# Fitting a nanobody to a MobA-like NTP transferase domain

The surface this nanobody covered was an exposed, valine-rich strand edge, flanked by helices and loops, on a MobA-like NTP transferase domain-containing protein from Asticcacaulis. Nothing here was measured experimentally; both structures and binding effects were computational predictions.

Target: MLPAVIVLAAGLSRRFGDADKLMALLRGRPMVAHVLDTVRAVEAGQRVVVTQAGSGVLALAEGFDVVVNPDPEAGMGLSIALGVAALRPDVEAVFFALGDMPFVETSVFGVLAAVEADIVVPEYDGRQGHPVLFRRACFEELRRLDGQAGARRVIENGWYNVTILGMPGNGGLIDLDTPEDFDR

Starting nanobody: QVQLVESGGGLVQAGDSLTLSCAASGRTPDVLTMGWFRQHPGKEREFVASINLVSGKTYYADSVKGRFTISRDDVKNMVYLQMNSLKPEDTAVYYCAASLIQRADGTIDNPHYWGQGTQVTVSS

Predicted complex (target, then binder):
């Protein structure tokens, strides 16, 4: 079974003023559209995007199951939980990709998926980054996340086999947070 | 935090038409899909129809295709099920359902919200 991919695209824009940074243009296209296009190119068993009501992401999500987080102020943990709850029963592994990290390459997913572990974390130049792979053993704990707690707690709690895999480049470290970041 | 209230059920004769209504209230902007299920006596609820509230695209179970039409009124937050050419086997409790998920294939599995149900009885 091919892994699923969940794109996390709710609640990411609060520090971008009143504008939705996911819809801000990067090279003439909304930033999130780059992420969604990358994930469409991944050989995935299921593609999910978690967003919020009224988001421009809704119009860009062809080919994805779409999940609305009704409380994006609660933080990333709720979005993760809702995304995992939307997975079909036969899914054995899931990647999380961030809607504000447009430089992750499609090829990274296949490399990480080849590693046998409960959790596979890519490392770029000594720093852990994205996307992170979680296998089914983690799913119940991921479903219970709430509020501001992210997937880091699941990675670090000591219950799972974690492998850190060195990766070339730095696309999995780069998120776009300020208007100046969009000049890349 | 979404409330669904069905209306329009009743007793009709085979061949008649009937329109069911579902009023949605509460945090309705979060809802991506609404639809109808039905439950025959002694059986589990089965999917009847759904509508994607973003695109307007509609989906139907094979057993009702061509006879039933789902539609919406976004201003009133209403979803309708027009049921034509009713048959005795359409006799069931009909439930409105809402989901915070839009599946790419239009299905509603594990709806987040349900209405109370309305009885439709089709006599021969």
């Amino acid at each position: 079974m091919l892994p699923a991919v969940i794109v996390l695209a709710a609640g990411l824009s609060r520090r971008f003023g009143d504008a939705d940074k996911l819809m801000a243009l990067l090279r003439g296209r909304p930033m999130v559209a780059h992420v969604l296009d990358t994930v469409r190119a991944v050989e995935a068993g299921q593609r999910v995007v978690v967003t919020q009501a009224g988001s421009g992401v809704l119009a860009l999500a062809e080919g994805f199951d779409v999940v609305v987080n009704p409380d994006p102020e609660a933080g990333m943990g709720l979005s993760i939980a809702l995304g995992v709850a939307a997975l079909r029963p036969d899914v054995e592994a899931v990647f999380f990709a961030l809607g504000d990290m447009p430089f992750v390459e499609t090829s990274v997913f296949g490399v990480l998926a080849a590693v046998e572990a409960d959790i596979v974390v890519p490392e770029y130049d000594g720093r852990q980054g994205h996307p992170v792979l979680f296998r089914r053993a983690c799913f119940e704990e991921l479903r219970r996340l709430d509020g501001q707690a992210g997937a880091r707690r699941v990675i670090e709690n000591g219950w799972y086999n974690v492998t850190i895999l060195g990766m070339p480049g730095n696309g999995g470290l780069i998120d776009l947070d300020t208007p100046e970041d969009f000049d890349r | 935090q979404v409330q669904l209230v069905e209306s329009g059920g009743g007793l009709v004769q085979a061949g008649d038409s009937l329109t069911l209504s579902c009023a949605a209230s509460g945090r309705t902007p979060d809802v991506l899909t609404m639809g109808w299920f039905r439950q025959h006596p002694g059986k589990e609820r089965e999917f009847v129809a759904s509508i994607n509230l973003v695109s307007g695209k509609t989906y139907y179970a094979d057993s009702v295709k061509g006879r039933f039409t789902i539609s919406r009124d976004d201003v009133k937050n209403m979803v309708y099920l027009q049921m034509n050419s009713l048959k005795p086997e359409d006799t069931a409790v009909y439930y409105c359902a809402a989901s915070l998920i839009q599946r790419a294939d239009g299905t509603i599995d594990n709806p987040h919200y349900w209405g109370q149900g309305t009885q439709v009885t089709v006599s021969s």

In the starting model (numbered sequentially, without an antibody scheme), the binder's CDR3 lay along that edge, with L100, Q102 and A104 using their backbones to hydrogen bond to target V68, V66 and D65. CDR1 covered the area around target V68 and P70, while CDR2 reached target L58. Each variant was built on the best design so far, the incumbent, and compared with it.

## 1. L100I, Q102L and R103M

The predicted binding outcome for L100I, Q102L and R103M, against the incumbent, was a large loss. These CDR3 positions had supplied backbone pairing with the strand and a salt bridge to target D65. The variant could not be placed reliably, and no single mutation could be blamed.

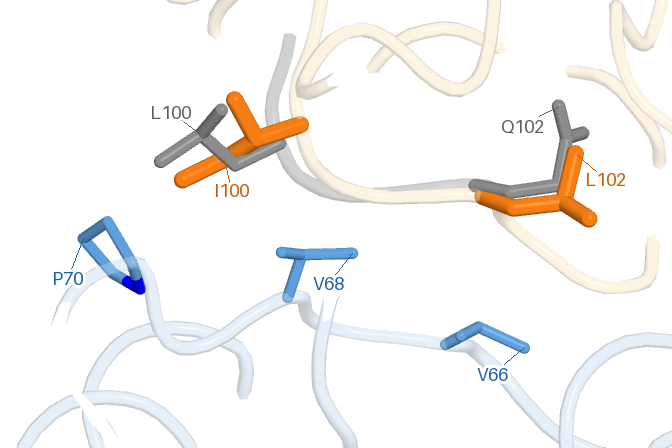
L100I and Q102L beside target V66, V68 and P70, with old side chains gray, new ones orange and target residues blue. Dashes in these pictures mark polar contacts in a single prediction; a bond that most other predictions lack is treated as absent in the text.

## 2. L32R

Note on L32R: predicted binding went down sharply. This CDR1 leucine had rested against target L58, V66 and V68, whereas arginine left no dependable binding geometry. Burying a charge against such a greasy patch was probably too costly.

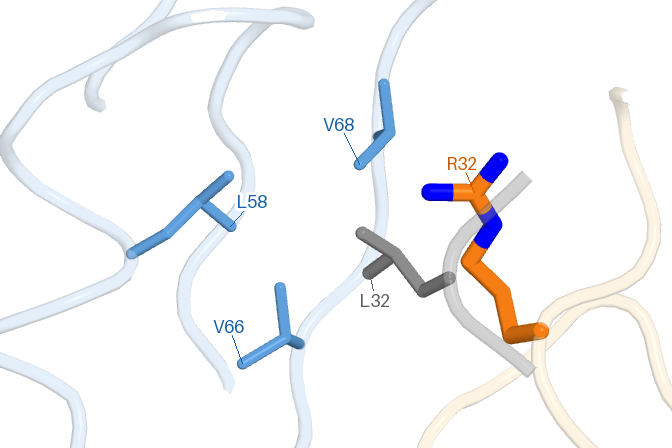
L32R beside target L58, V66 and V68.

## 3. L100F

Re: L100F, the variant was predicted to bind about as well as the incumbent. Phenylalanine kept the backbone hydrogen bond to target V68 but gave up leucine's contact with target P70. The ring brought no evident benefit, so leucine stayed.

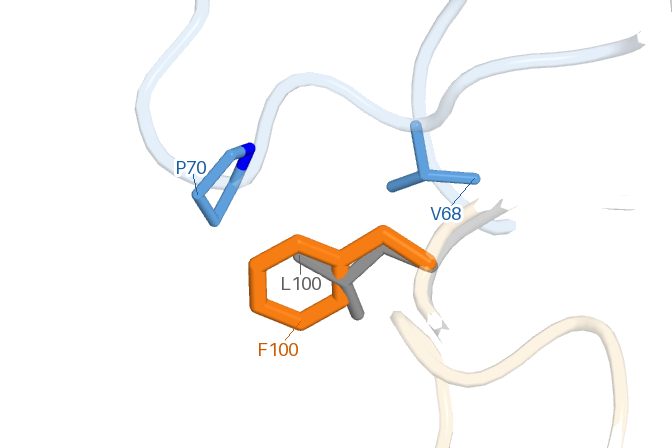
L100F near target V68 and P70.

## 4. Q102M

Q102M was expected to leave the binder about as able to bind as before. The backbone bond to target V66 survived and methionine added side-chain contact there, but binder I101 lost contact with target V67. Those changes may have cancelled out, and glutamine was retained.

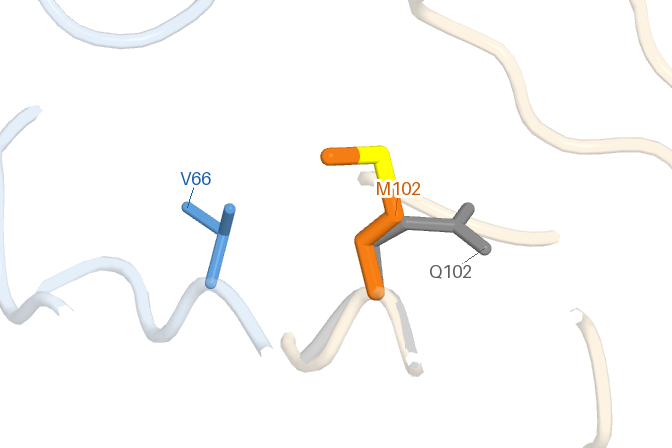
Q102M next to target V66.

## 5. R103N

R103N came out as a large predicted regression from the incumbent. Arginine had formed a salt bridge with target D65 and a hydrogen bond to the backbone of target A86. Asparagine, perhaps too short to span that site, yielded no trustworthy complex.

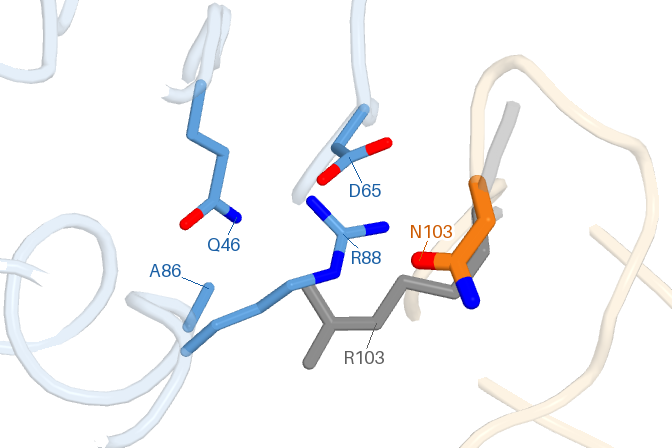
R103N among target Q46, D65, A86 and R88.

## 6. P29S, V54I and I101V

For P29S, V54I and I101V together, the computed outcome was a gain over the incumbent. In CDR1, position 29 only grazed target A53 before and after. In CDR2, isoleucine touched target L58 more lightly than valine had. In CDR3, the smaller V101 kept contact with target V67 but not A86.

These contacts did not explain the gain, and no mutation was tested alone. All three were carried forward.

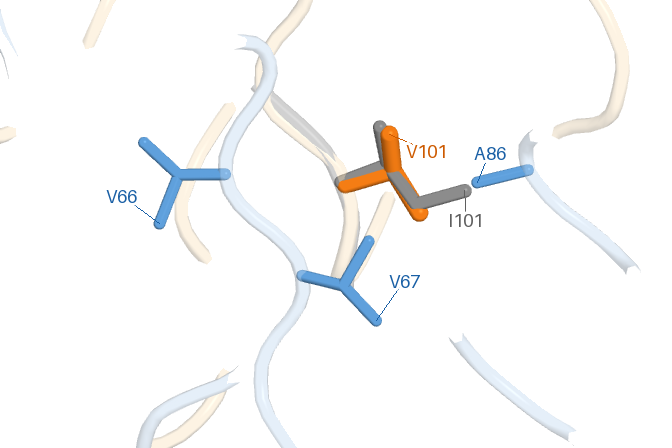
I101V beside target V66, V67 and A86.

## 7. R103Y

Note on R103Y: modelled binding went up. Arginine had paired with target D65, but it also sat close to the like charge of target R88. Tyrosine gave up the salt bridge, kept the hydrogen bond to the target's A86 backbone, and lay against D65, A86 and R88. Binder V101 also gained contact with target A86, and binder T107 a hydrogen bond to target R88.

A neutral ring plausibly preserved the reach while relieving repulsion. R103Y joined the incumbent.

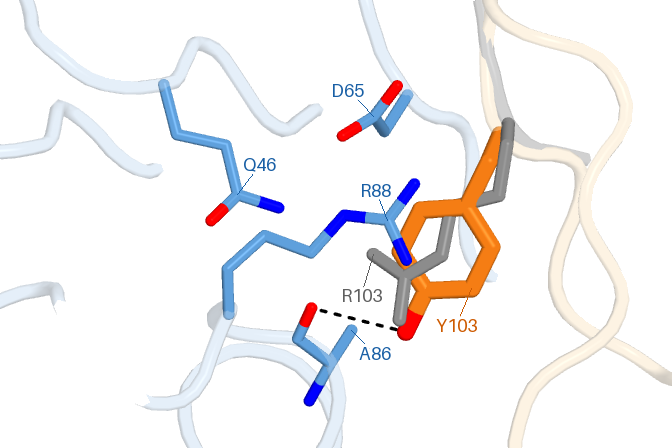
R103Y among target Q46, D65, A86 and R88.

## 8. V101K

Re: V101K, the variant was predicted to bind far more loosely. Lysine still touched target V67 and A86, but a salt bridge between binder D109 and target R88 disappeared. A positive charge probably suited neither those nonpolar neighbours nor the nearby arginine.

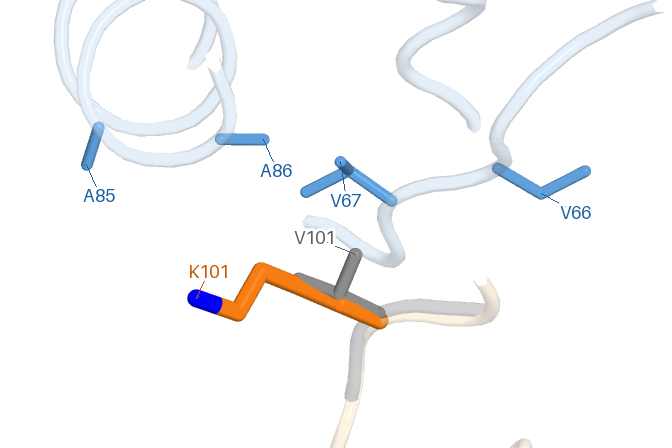
V101K near target V66, V67, A85 and A86.

## 9. R27D

R27D was expected to leave the binder much less able to bind. This CDR1 arginine had leaned on target P70 and hydrogen bonded to its backbone. Aspartate, shorter and lacking a side-chain donor, made no lasting contact. Binder L100 also came away from target P70, and binder Y103 from target A86, suggesting that R27 helped seat the wider interface.

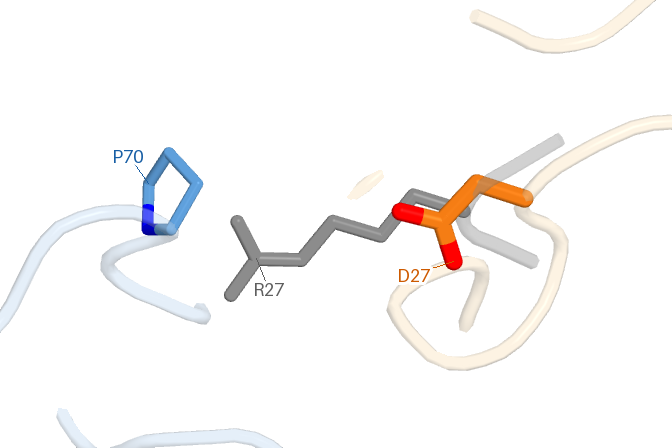
R27D next to target P70.

## 10. L100Y

L100Y registered as a steep predicted regression from the incumbent. Like leucine, tyrosine made the backbone bond to target V68 and touched target P70, so the contacts offered no explanation. An awkwardly buried hydroxyl was one possibility, since phenylalanine had been tolerated, though on an earlier design.

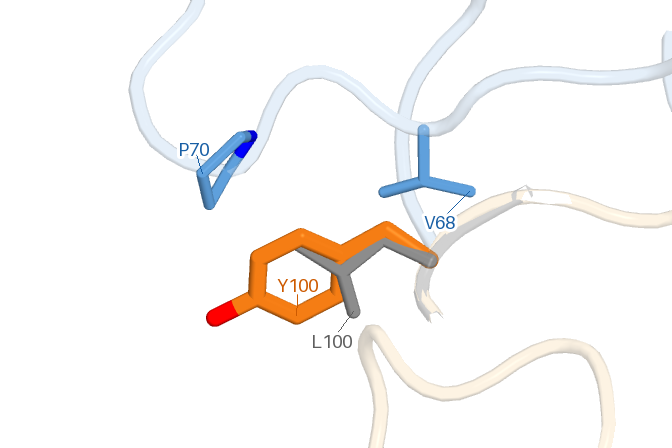
L100Y near target V68 and P70.

## 11. L32R on the updated incumbent

The predicted outcome for L32R, against this newer incumbent, was a heavy loss. Leucine had covered target V66 and V68, and arginine again left the binder without a convincing placement. Seeing this in both backgrounds strengthened the case for a nonpolar side chain here.

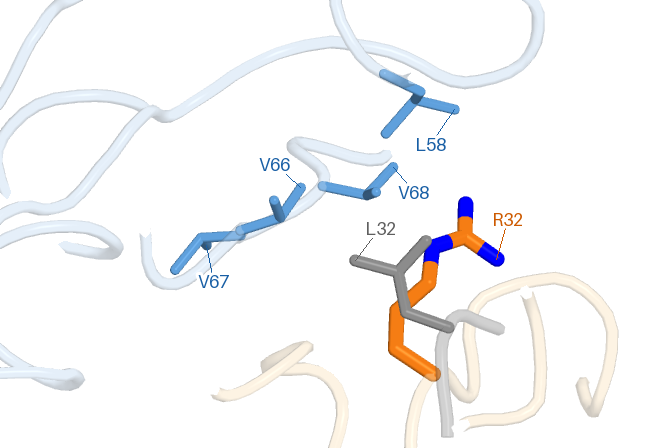
L32R beside target L58, V66, V67 and V68.

## 12. Q102Y, Y103N and D105Y

Note on Q102Y, Y103N and D105Y: computed binding fell a long way. In the incumbent, Q102 had paired with target V66, Y103 had spanned target D65, A86 and R88, and D105 had formed a salt bridge with target R88. No reliable complex emerged. Asparagine at 103 had fared badly before, but any of the three could have contributed.

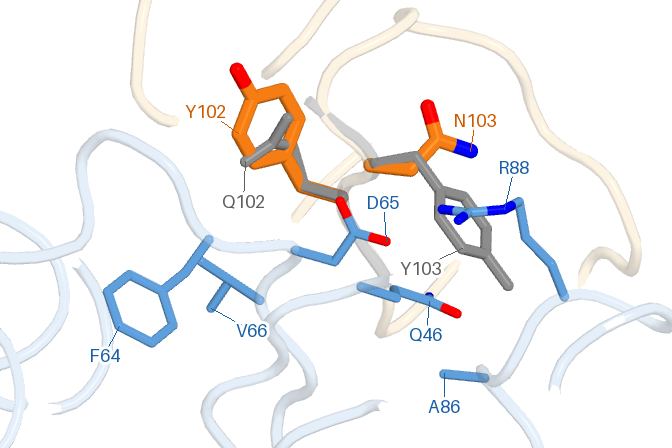
Q102Y and Y103N among target Q46, F64, D65, V66, A86 and R88.

## 13. V101I, Q102L and Y103F

Re: V101I, Q102L and Y103F, the variant was predicted to bind much more weakly. I101 kept valine's contacts, and L102 added packing against target V66 to the backbone bond. F103, however, touched only target D65 and lacked the hydrogen bond to target A86, while binder T107 and D109 both let go of target R88. The missing hydroxyl was a reasonable suspect, although this variant did not isolate it.

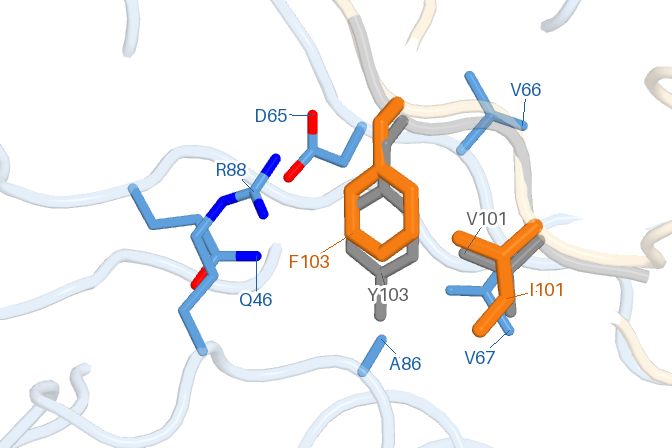
Y103F and V101I among target Q46, D65, V66, V67, A86 and R88.

## 14. Y103L

Y103L was expected to leave the binder far less able to bind. Tyrosine's contacts with target D65, A86 and R88 gave way to an uncertain placement. Hydrophobicity alone seemed insufficient: arginine and tyrosine both offered length and a hydrogen-bond donor at the tip, and leucine offered neither.

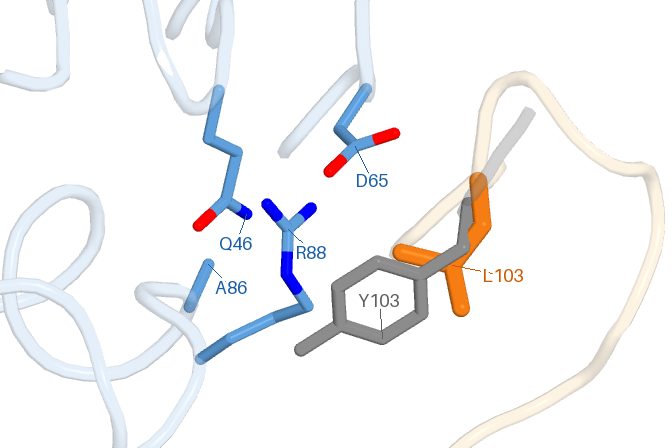
Y103L among target Q46, D65, A86 and R88.

## 15. L32I

L32I came out as a predicted improvement on the incumbent. Isoleucine touched target V66 and V68 just as leucine had, while binder V101 lost contact with target A86. The differently branched side chain may have fitted better, but the contacts did not show why. L32I was kept.

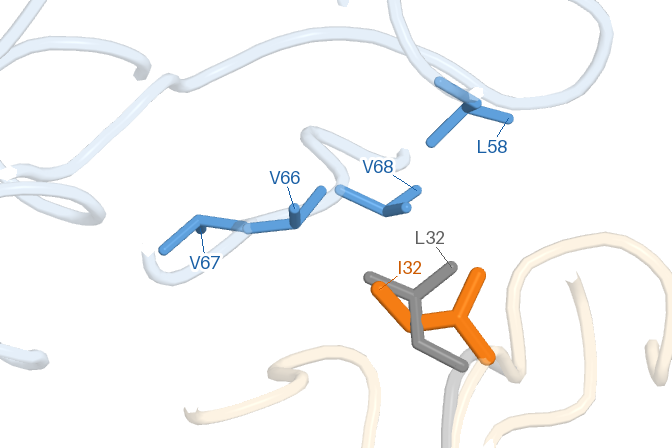
L32I beside target L58, V66, V67 and V68.

## 16. R27L, D30Y and Y103T

The modelled outcome for R27L, D30Y and Y103T, relative to the incumbent, was a large loss. The mutations removed the side chains that hydrogen bonded to the target backbone at P70 and A86, and added bulk where binder D30 had met target V68 and P70. The variant had no credible docked arrangement, and the effects could not be separated.

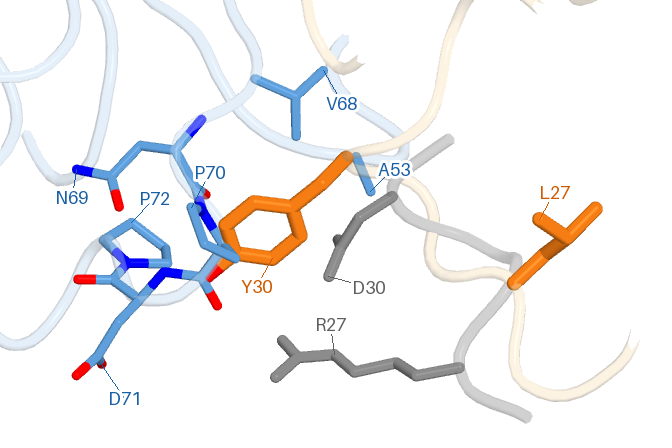
D30Y and R27L, laid onto the earlier design's pose, near target A53, V68, N69, P70, D71 and P72.

## 17. D105E

Note on D105E: predicted binding dropped steeply. Aspartate had formed a salt bridge with target R88, whereas glutamate held no stable contact. Binder Y103 and T107 lost their interactions with that arginine too. With the charge unchanged, the extra methylene probably upset a closely fitted arrangement.

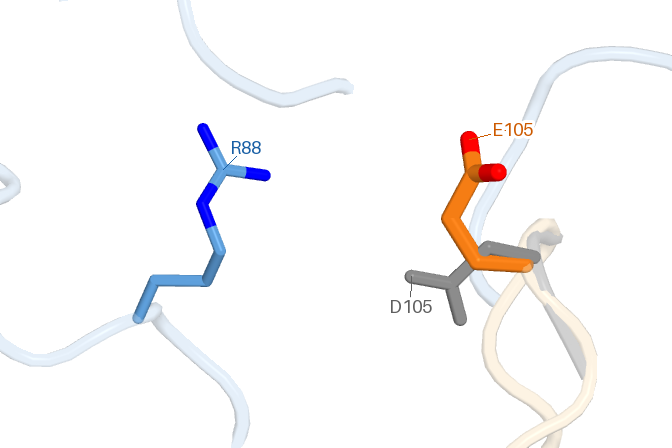
D105E next to target R88.

## What this target wants from a binder

The best design was variant 15, carrying P29S, L32I, V54I, I101V and R103Y. It was predicted to bind far better than the start, with a confidently modelled interface.

Final nanobody: QVQLVESGGGLVQAGDSLTLSCAASGRTSDVITMGWFRQHPGKEREFVASINLISGKTYYADSVKGRFTISRDDVKNMVYLQMNSLKPEDTAVYYCAASLVQYADGTIDNPHYWGQGTQVTVSS

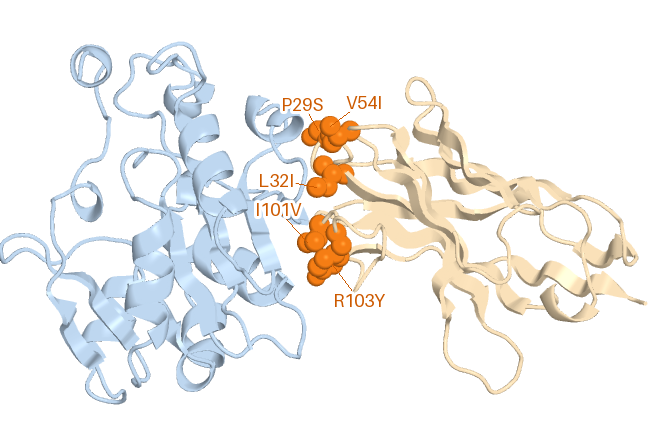
The final complex, with the target pale blue, the binder pale orange and side chains that differ from the start as orange spheres.

The predictions favored a CDR3 whose backbone at 100, 102 and 104 bonded to the target's strand edge, supported by compact nonpolar side chains: binder I32 over target V66 and V68, and binder V101 on target V67. Position 100 tolerated leucine or phenylalanine, and 102 glutamine or methionine.

At one end of the strand, they favored binder R27 reaching the backbone of target P70. At the other, they favored binder Y103 reaching the backbone of target A86 and joining binder D105 and T107 around target R88.

The changes to avoid, by these predictions, were positive charge at binder positions 32 or 101, aspartate at 27, tyrosine at 100, shorter side chains such as asparagine or leucine at 103, and even the conservative step to glutamate at 105.